# Side-chain replacements at the interface of a nanobody with RsbW

The target was RsbW, a bacterial serine-protein kinase. Its site was a largely helical surface on which leucine, isoleucine and aromatic side chains lay among charged residues.

Target sequence: MKNIKNKIDKKLTIKSSTANLSTVRNFIKSSALECGFDEETTGKIILAVDEACTNIIKHAYNYSPDGEILVNVKFYNKKFSIIITDNGSSFDSSLIPEPNLEEYLKQKKVGGLGMFLMRKLMDQIKYSHPAKGKNRVTLVKYLS

Starting nanobody (VHH) sequence: QVQLQESGGGLVQPGGSLRLSCAASGFTLRFYLTYWVRQAPEKGLEWVSTIIIIVDIIYYKDSVKGRFTVSRDNAKNTLYLQMNSLKPEDAAQYYCATLDLWDKDKEYRGQGTQVTVSS

Predicted complex (target, then binder):
């Protein structure tokens, strides 16, 4: 029996290890399904969050497993927001030019595939610095 | 285990058509970047086309645009490469390969299927 929620506000904190990405994936999956997203759209949201968390592990923490990543999911008025906050090194992803996807695919592993995927999968992406020493990316998907 | 099986190769005359298949087992193609490459004798691998199913994006090498078309059958978990107006320079062993979007260090390529264009 579906019990679709009109509003949620949930938090998850993980260490900055790729071993913890499955925990984030499950957290996002259950949250999106509770809000009424279908399996297809839920998969898109999970992949985008996975790319965002992977970027933080790589670039903000340089693969150090001792950092923290806070994942906050909010849903209200058909707007599903995933707010991901870290206290690692600053990385302004908004300044990365769009990858030449054709060149990437011809040569493989030209950077930017993850950022390209996030931009295609989500309705909105916003980067911010909510406090000294904190970086934030907010991913938005609307429920249709 | 991820497995890819190409098929549909064969001998055609210049101007002819073939449809190659890339059948996947052990995974669904939805969360994979899949691409076609080809190799002629004593030449390196040449990229032909890429499809990223989850975002519905397909790219082609310039020399095959308008002649080659990638399509899919989700029920059969299979990609197709329709090759029209074939030229002798298209003759090669054709491979499909996948890149796991969840773990981009993992890549798999099939055994290939031979396309021969005789003039």
């Amino acid at each position: 029996m579906k019990n679709i929620k009109n509003k949620i506000d949930k938090k998850l904190t993980i260490k900055s290890s790729t071993a913890n990405l499955s925990t984030v994936r499950n957290f996002i999956k259950s949250s999106a399904l509770e809000c009424g997203f279908d399996e297809e759209t839920t998969g898109k949201i999970i992949l985008a969050v996975d790319e965002a968390c992977t970027n933080i592990i790589k670039h903000a923490y340089n693969y150090s497993p001792d950092g923290e990543i806070l994942v906050n999911v909010k849903f209200y008025n058909k707007k599903f927001s995933i707010i991901i906050t870290d206290n690692g090194s600053s990385f302004d992803s908004s300044l990365i030019p769009e990858p030449n996807l054709e060149e990437y695919l011809k040569q493989k592993k030209v950077g930017g595939l993850g950022m390209f995927l996030m931009r295609k999968l989500m309705d909105q992406i916003k980067y911010s610095h909510p406090a000294k020493g904190k970086n934030r990316v907010t991913l938005v998907k609307y429920l249709s | 285990q991820v497995q890819l099986q190409e098929s549909g190769g064969g001998l055609v005359q210049p101007g002819g058509s073939l449809r190659l298949s890339c059948a996947a087992s052990g995974f669904t193609l939805r969360f994979y970047l899949t691409y076609w490459v080809r190799q002629a004798p004593e030449k390196g691998l040449e990229w032909v086309s890429t499809i990223i199913i989850i975002v519905d994006i397909i790219y082609y090498k310039d020399s095959v645009k308008g002649r080659f078309t990638v399509s899919r059958d989700n029920a059969k978990n299979t990609l197709y490469l329709q090759m029209n107006s074939l030229k002798p320079e298209d003759a090669a062993q054709y491979y499909c390969a996948t890149l796991d979007l969840w773990d981009k260090d993992k890549e798999y390529r099939g055994q290939g299927t031979q396309v021969t264009v005789s003039s």

All structures and effects on binding described here came from computation, not from experiment. Each mutant was made from the best design available at that point, termed the reference, and compared with it. Residues are numbered sequentially along each chain, not by an antibody scheme.

## CDR1 and CDR2 near target Leu105, Leu113 and Leu117

With L33G and Y35F applied together, binding to the target was predicted to be greatly reduced. In the starting design, CDR1 residue Leu33 rested against target Leu105 and Leu113, while binder Tyr35 formed a hydrogen bond with target Lys108. The replacements removed both the leucine side chain and the tyrosine hydroxyl, and the mutant could not be placed reliably on the target. Either loss may have contributed, and neither replacement was kept.

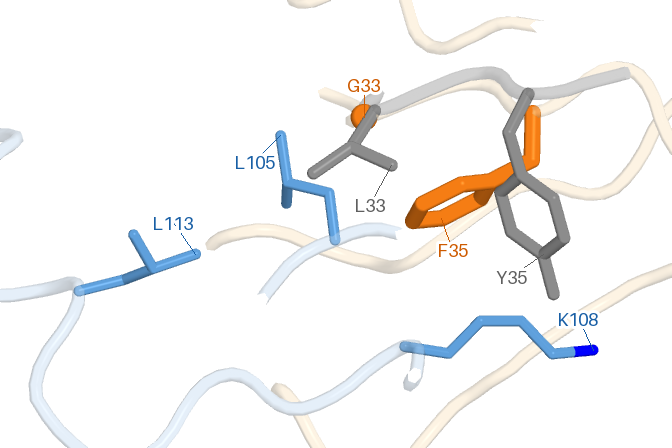
L33G and Y35F are shown with target Leu105, Lys108 and Leu113, with old side chains in gray, new ones in orange and target residues in blue. Each close-up shows one of several predicted models, with close polar atoms joined by dashes; the description keeps to bonds found in a majority of the models.

Modelled binding with I52S worsened sharply. Binder Ile52, in CDR2, had only grazed target Leu117, yet with serine there the complex had no dependable geometry. So light a contact did not account for the size of the effect. The branched, nonpolar side chain may have supported the surrounding loop in a way that a small polar one could not.

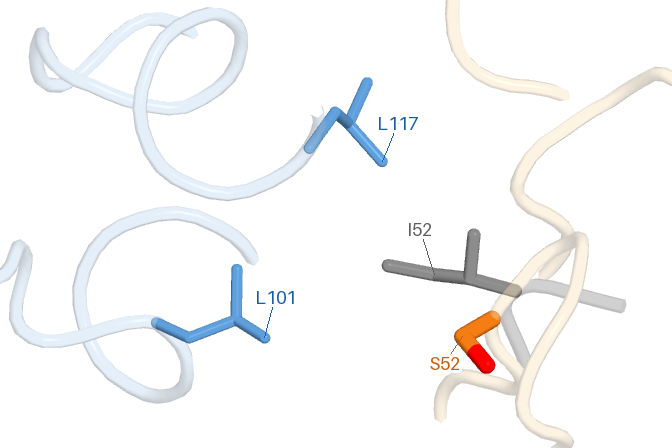
I52S is laid onto the pose of the earlier design, beside target Leu101 and Leu117.

## CDR3 around target Leu47

The L101F mutant probably bound much less strongly. Binder Leu101, in CDR3, had lain against target Leu47, and the position of the mutant on the target was uncertain. Phenylalanine preserved the hydrophobic character but introduced a larger, rigid ring, which suggested that size and shape mattered at this position.

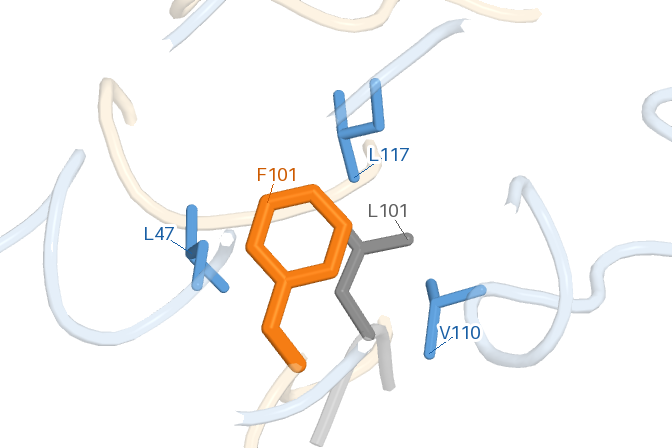
L101F is shown with target Leu47, Val110 and Leu117.

For the W102R mutant, the computed interface with the target was weaker. The indole-bearing Trp102 of CDR3 had contacted target Arg25, Ile46, Leu47 and Asp50, whereas no trustworthy arrangement emerged with arginine. Although arginine could in principle pair with target Asp50, it would also bring a positive charge near target Arg25 and offer less nonpolar surface. The starting design remained the reference.

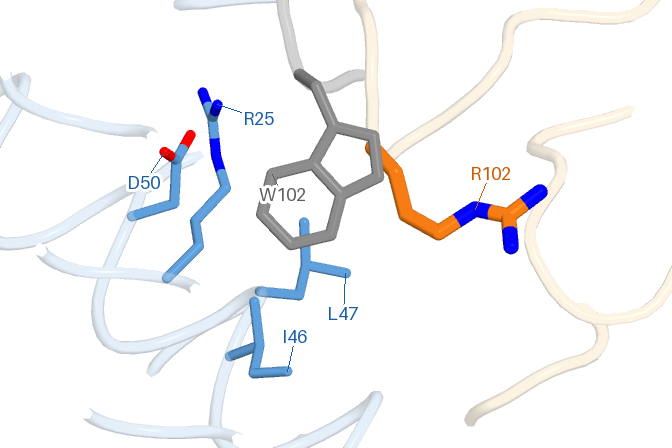
W102R is shown among target Arg25, Ile46, Leu47 and Asp50.

## CDR1 along the target helices

With R30T applied, predicted binding to the target was enhanced. Binder Arg30 had leaned on target Glu40, forming a salt bridge with its side chain and a hydrogen bond with its backbone. Threonine made no persistent contact, and binder Glu107 also ceased to pack against target Lys108. These losses did not explain the gain, although a shorter, less flexible side chain may have suited the CDR1 loop. The salt bridge was evidently dispensable in the model, and this mutant became the reference.

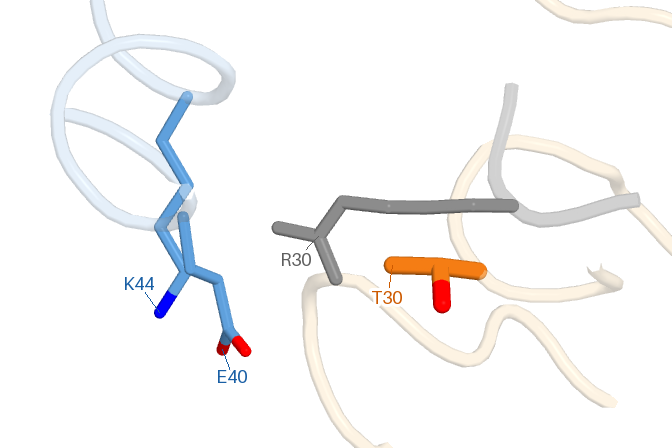
R30T is shown beside target Glu40 and Lys44.

Computed binding with Y35F alone worsened. In the new reference, binder Tyr35 sat against target Leu105. Phenylalanine kept that contact, but framework residue Trp47 of the binder lost its own contact with the same leucine. Since only a hydroxyl had been removed, that group may have helped to position the neighboring side chains. Tyrosine was retained.

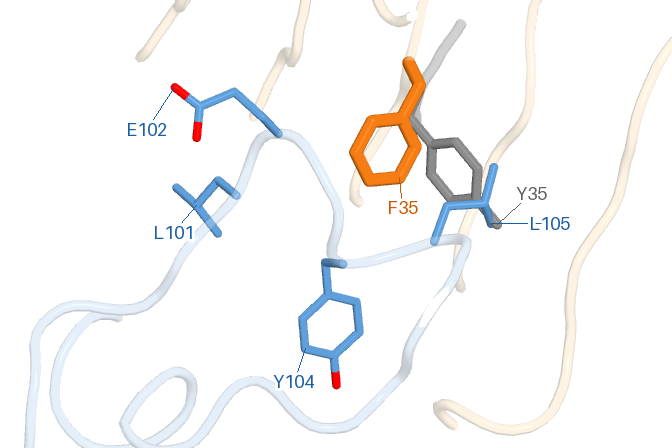
Y35F is shown with target Leu101, Glu102, Tyr104 and Leu105.

The F31L mutant was expected to bind far less strongly. Binder Phe31 had covered target Gly43 and Leu47, and with leucine the model did not settle on a reliable complex. A glycine in a helix leaves a shallow patch of exposed backbone, which a flat ring could plausibly cover better than a branched aliphatic group.

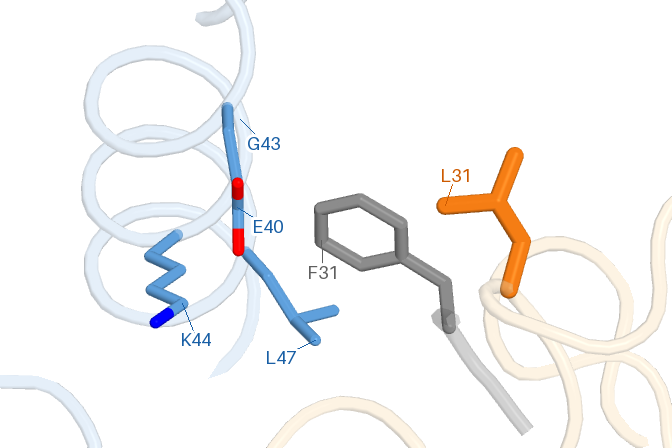
F31L is shown against target Glu40, Gly43, Lys44 and Leu47.

## CDR2 near target Leu101 and Phe116

For the mutant carrying T50I and I57V, the modelled interface was stronger. Binder Thr50 had contacted target Leu101, and isoleucine extended this contact to target Leu105. At binder position 57, the shorter valine stayed against target Phe116 but no longer reached target Lys120. Binder Trp47 meanwhile gained a hydrogen bond to target Glu102 and parted from target Leu105. Fuller nonpolar coverage of the leucines was a plausible cause, but neither replacement was tested alone. Both were carried into the reference, joining R30T.

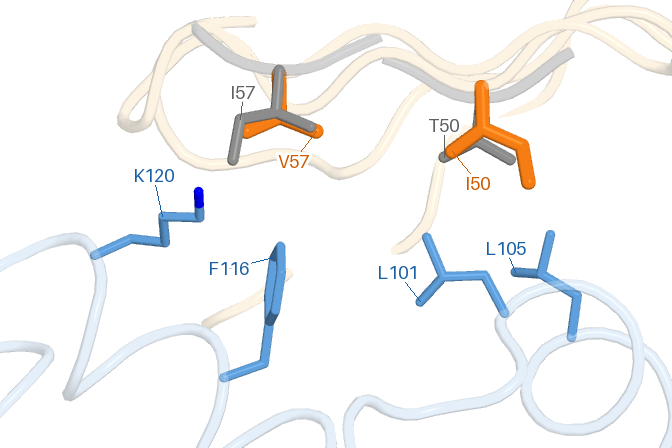
T50I and I57V are shown with target Leu101, Leu105, Phe116 and Lys120.

With I52W applied, binding was predicted to fall steeply. Binder Ile52 lay just within reach of target Phe116 and Leu117, and the tryptophan mutant could not be positioned with confidence. The indole was probably too bulky for the available space: light contact with the target did not imply room for a much larger residue.

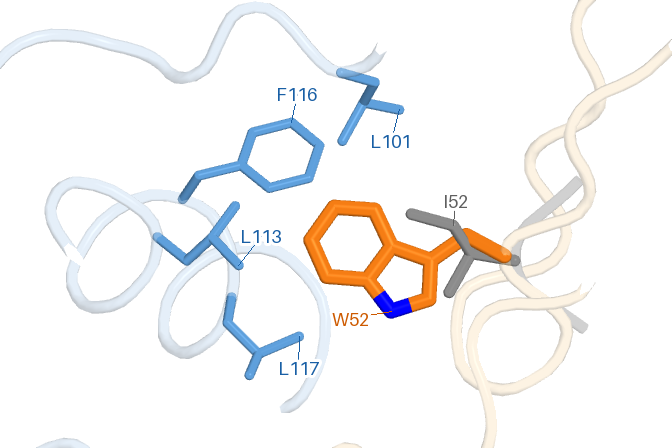
I52W is shown among target Leu101, Leu113, Phe116 and Leu117.

## Binder positions 31 and 52

Predicted binding with F31G worsened. Removing the ring gave up the contacts with target Gly43 and Leu47, and glycine established no lasting ones of its own, consistent with a need to cover this patch. The penalty was milder than that of leucine against the earlier reference, a difference that the contacts left unexplained.

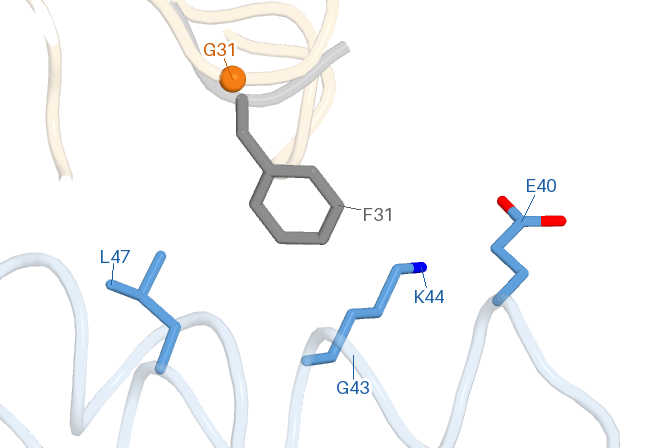
F31G is shown beside target Glu40, Gly43, Lys44 and Leu47.

The I52M mutant was computed to bind less strongly. Methionine packed against target Leu101 and Phe116, whereas isoleucine had merely brushed target Phe116 and Leu117, so closer contact did not bring a better result. Taken with serine and tryptophan, this suggested that the position favored a compact, β-branched hydrophobic residue, with the similarly sized but flexible methionine the least disruptive substitute.

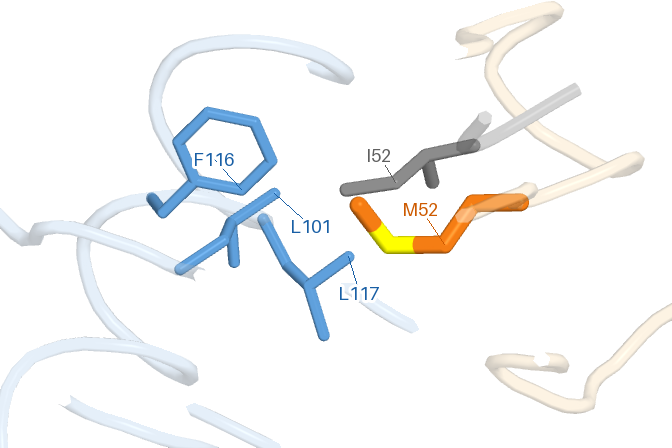
I52M is shown with target Leu101, Phe116 and Leu117.

## CDR3 near target Asp50 and Glu51

For the W102G mutant, the predicted interface was much weaker. Binder Trp102 had been seated against target Ile46, Leu47 and Asp50, while glycine made only glancing contact with target Arg25, Leu47 and Asp50. Binder Phe31 also lost its contact with target Leu47. A large side chain at position 102 therefore appeared both to fill this part of the site and to support the adjacent CDR1 packing.

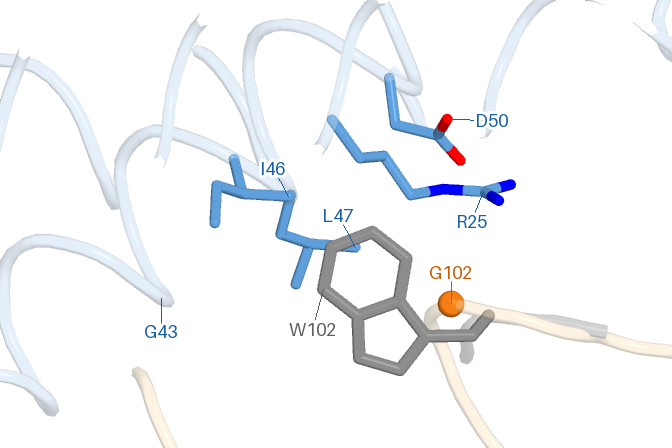
W102G is shown with target Arg25, Gly43, Ile46, Leu47 and Asp50.

With W102D and K104S applied, modelled binding was severely reduced. In the reference, binder Lys104 formed a salt bridge with target Glu51 and lay along target Leu113. Serine could supply neither its charge nor its reach, and aspartate replaced the tryptophan ring with a negative charge that target Asp50 might repel. No reliable complex was obtained, and the effects of the two replacements could not be separated.

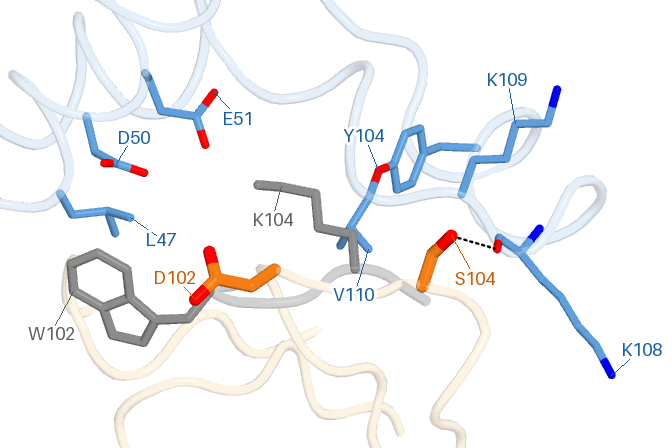
W102D and K104S are shown with target residues including Leu47, Asp50, Glu51 and Lys108.

## CDR1 and CDR2 around target Lys44

Expected binding with F31Q worsened. Glutamine found no stable partner on the target, so the packing against target Gly43 and Leu47 was lost. Binder Ile52 came into closer contact with target Phe116, but this did not compensate. Leucine, glycine and glutamine had all fallen short of phenylalanine, supporting the inference that an aromatic face suited position 31.

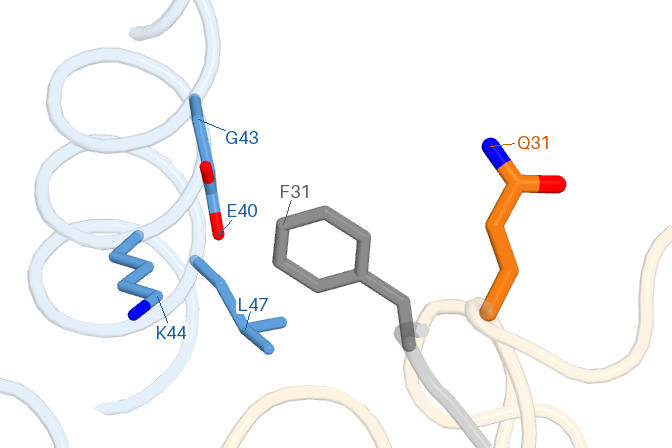
F31Q is shown against target Glu40, Gly43, Lys44 and Leu47.

The mutant combining L33Q and I54V was predicted to bind much less strongly. In this reference, binder Leu33 only skimmed target Leu105, while binder Ile54 nestled among target Glu40, Lys44 and Leu121. How the mutant sat on the target was unresolved. A polar amide in nonpolar surroundings, a shortened side chain at position 54, or both could have been responsible, and the reference was unchanged.

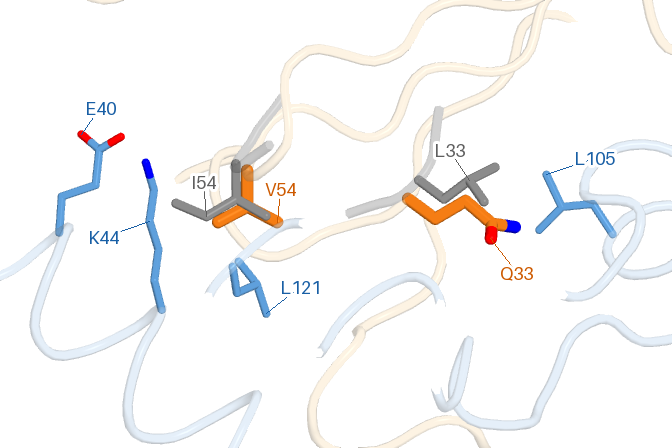
L33Q and I54V are shown with target Glu40, Lys44, Leu105 and Leu121.

## Binder positions 35 and 102

For the mutant with Y35V and W102Y, the computed interface was far weaker. Valine kept the contact of position 35 with target Leu105. Binder Tyr102 stayed against target Ile46 and Leu47 and formed a hydrogen bond to the backbone of target Gly43, but no longer packed against target Asp50. Elsewhere, binder Phe31 lost contact with target Leu47, and binder Leu101 with target Leu117. The new hydrogen bond apparently did not offset the looser packing, which could not be assigned to either replacement alone.

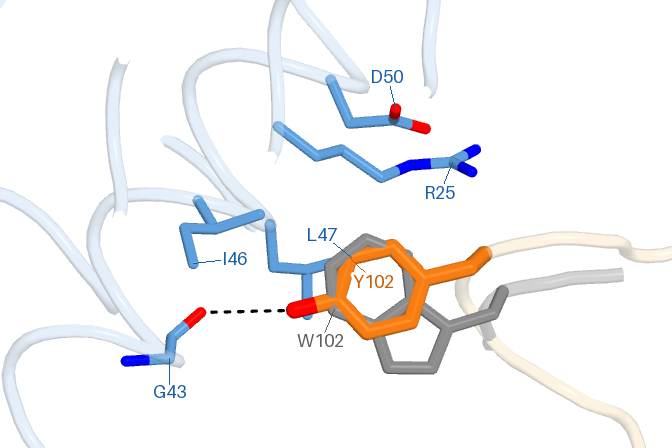
W102Y is shown with target Arg25, Gly43, Ile46, Leu47 and Asp50.

With W102F applied, binding to the target was predicted to be enhanced. Phenylalanine preserved the contacts with target Ile46 and Leu47 and gave up that with target Asp50, while its backbone formed a hydrogen bond with target Arg25. The smaller ring may have covered the nonpolar patch while letting the main chain approach the arginine. This reading agreed with the poorer results for glycine and arginine, neither of which offered a hydrophobic ring. The replacement was kept.

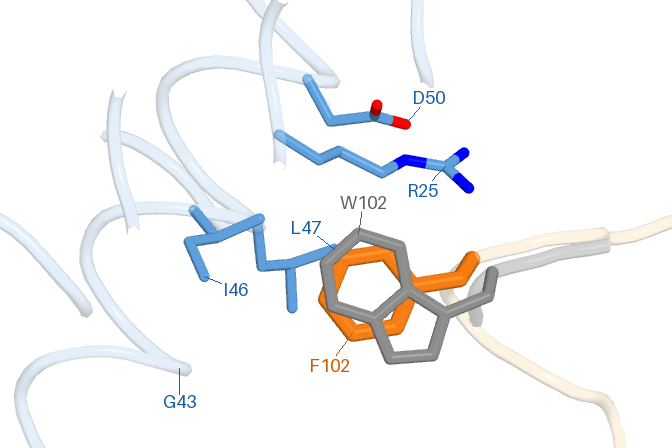
W102F is shown among target Arg25, Gly43, Ile46, Leu47 and Asp50.

## The interface as a whole

The best design carried R30T, T50I, I57V and W102F. Its interface was modelled with confidence, and its predicted binding was far better than that of the starting nanobody.

Final nanobody sequence: QVQLQESGGGLVQPGGSLRLSCAASGFTLTFYLTYWVRQAPEKGLEWVSIIIIIVDVIYYKDSVKGRFTVSRDNAKNTLYLQMNSLKPEDAAQYYCATLDLFDKDKEYRGQGTQVTVSS

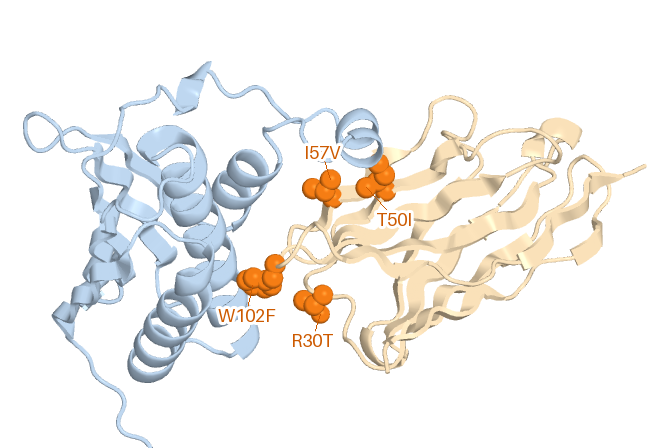
The whole final complex is shown with the target in pale blue, the binder in pale orange and the side chains that differ from the start as orange spheres.

The predictions favored closely fitted nonpolar side chains across two regions of RsbW. Around target Gly43, Ile46 and Leu47, they favored phenylalanine at binder positions 31 and 102, and leucine over phenylalanine at binder position 101. Along the target stretch from Leu101 to Leu121, they favored tyrosine with its hydroxyl at binder position 35, isoleucine at 52, and the pairing of isoleucine at 50 with valine at 57. Binder Ile54, Val55, Tyr59 and Leu99 completed this surface, although their individual contributions were not isolated.

Polar contacts accompanied this packing. Binder Lys104 and Glu107 paired with target Glu51 and Lys108, respectively, and binder Trp47 formed a hydrogen bond with target Glu102. At binder position 30, however, threonine was preferred to a salt-bridging arginine.

The predictions disfavored removing the ring at binder position 31 or 102, making position 52 small and polar, bulky or more flexible, and deleting the hydroxyl of binder Tyr35. Replacements of binder Leu33, Ile54 and Lys104 also fared poorly, but were examined only alongside other changes. Overall, the models favored side chains that matched the local shape of the target, and added bulk or an extra contact was not sufficient by itself.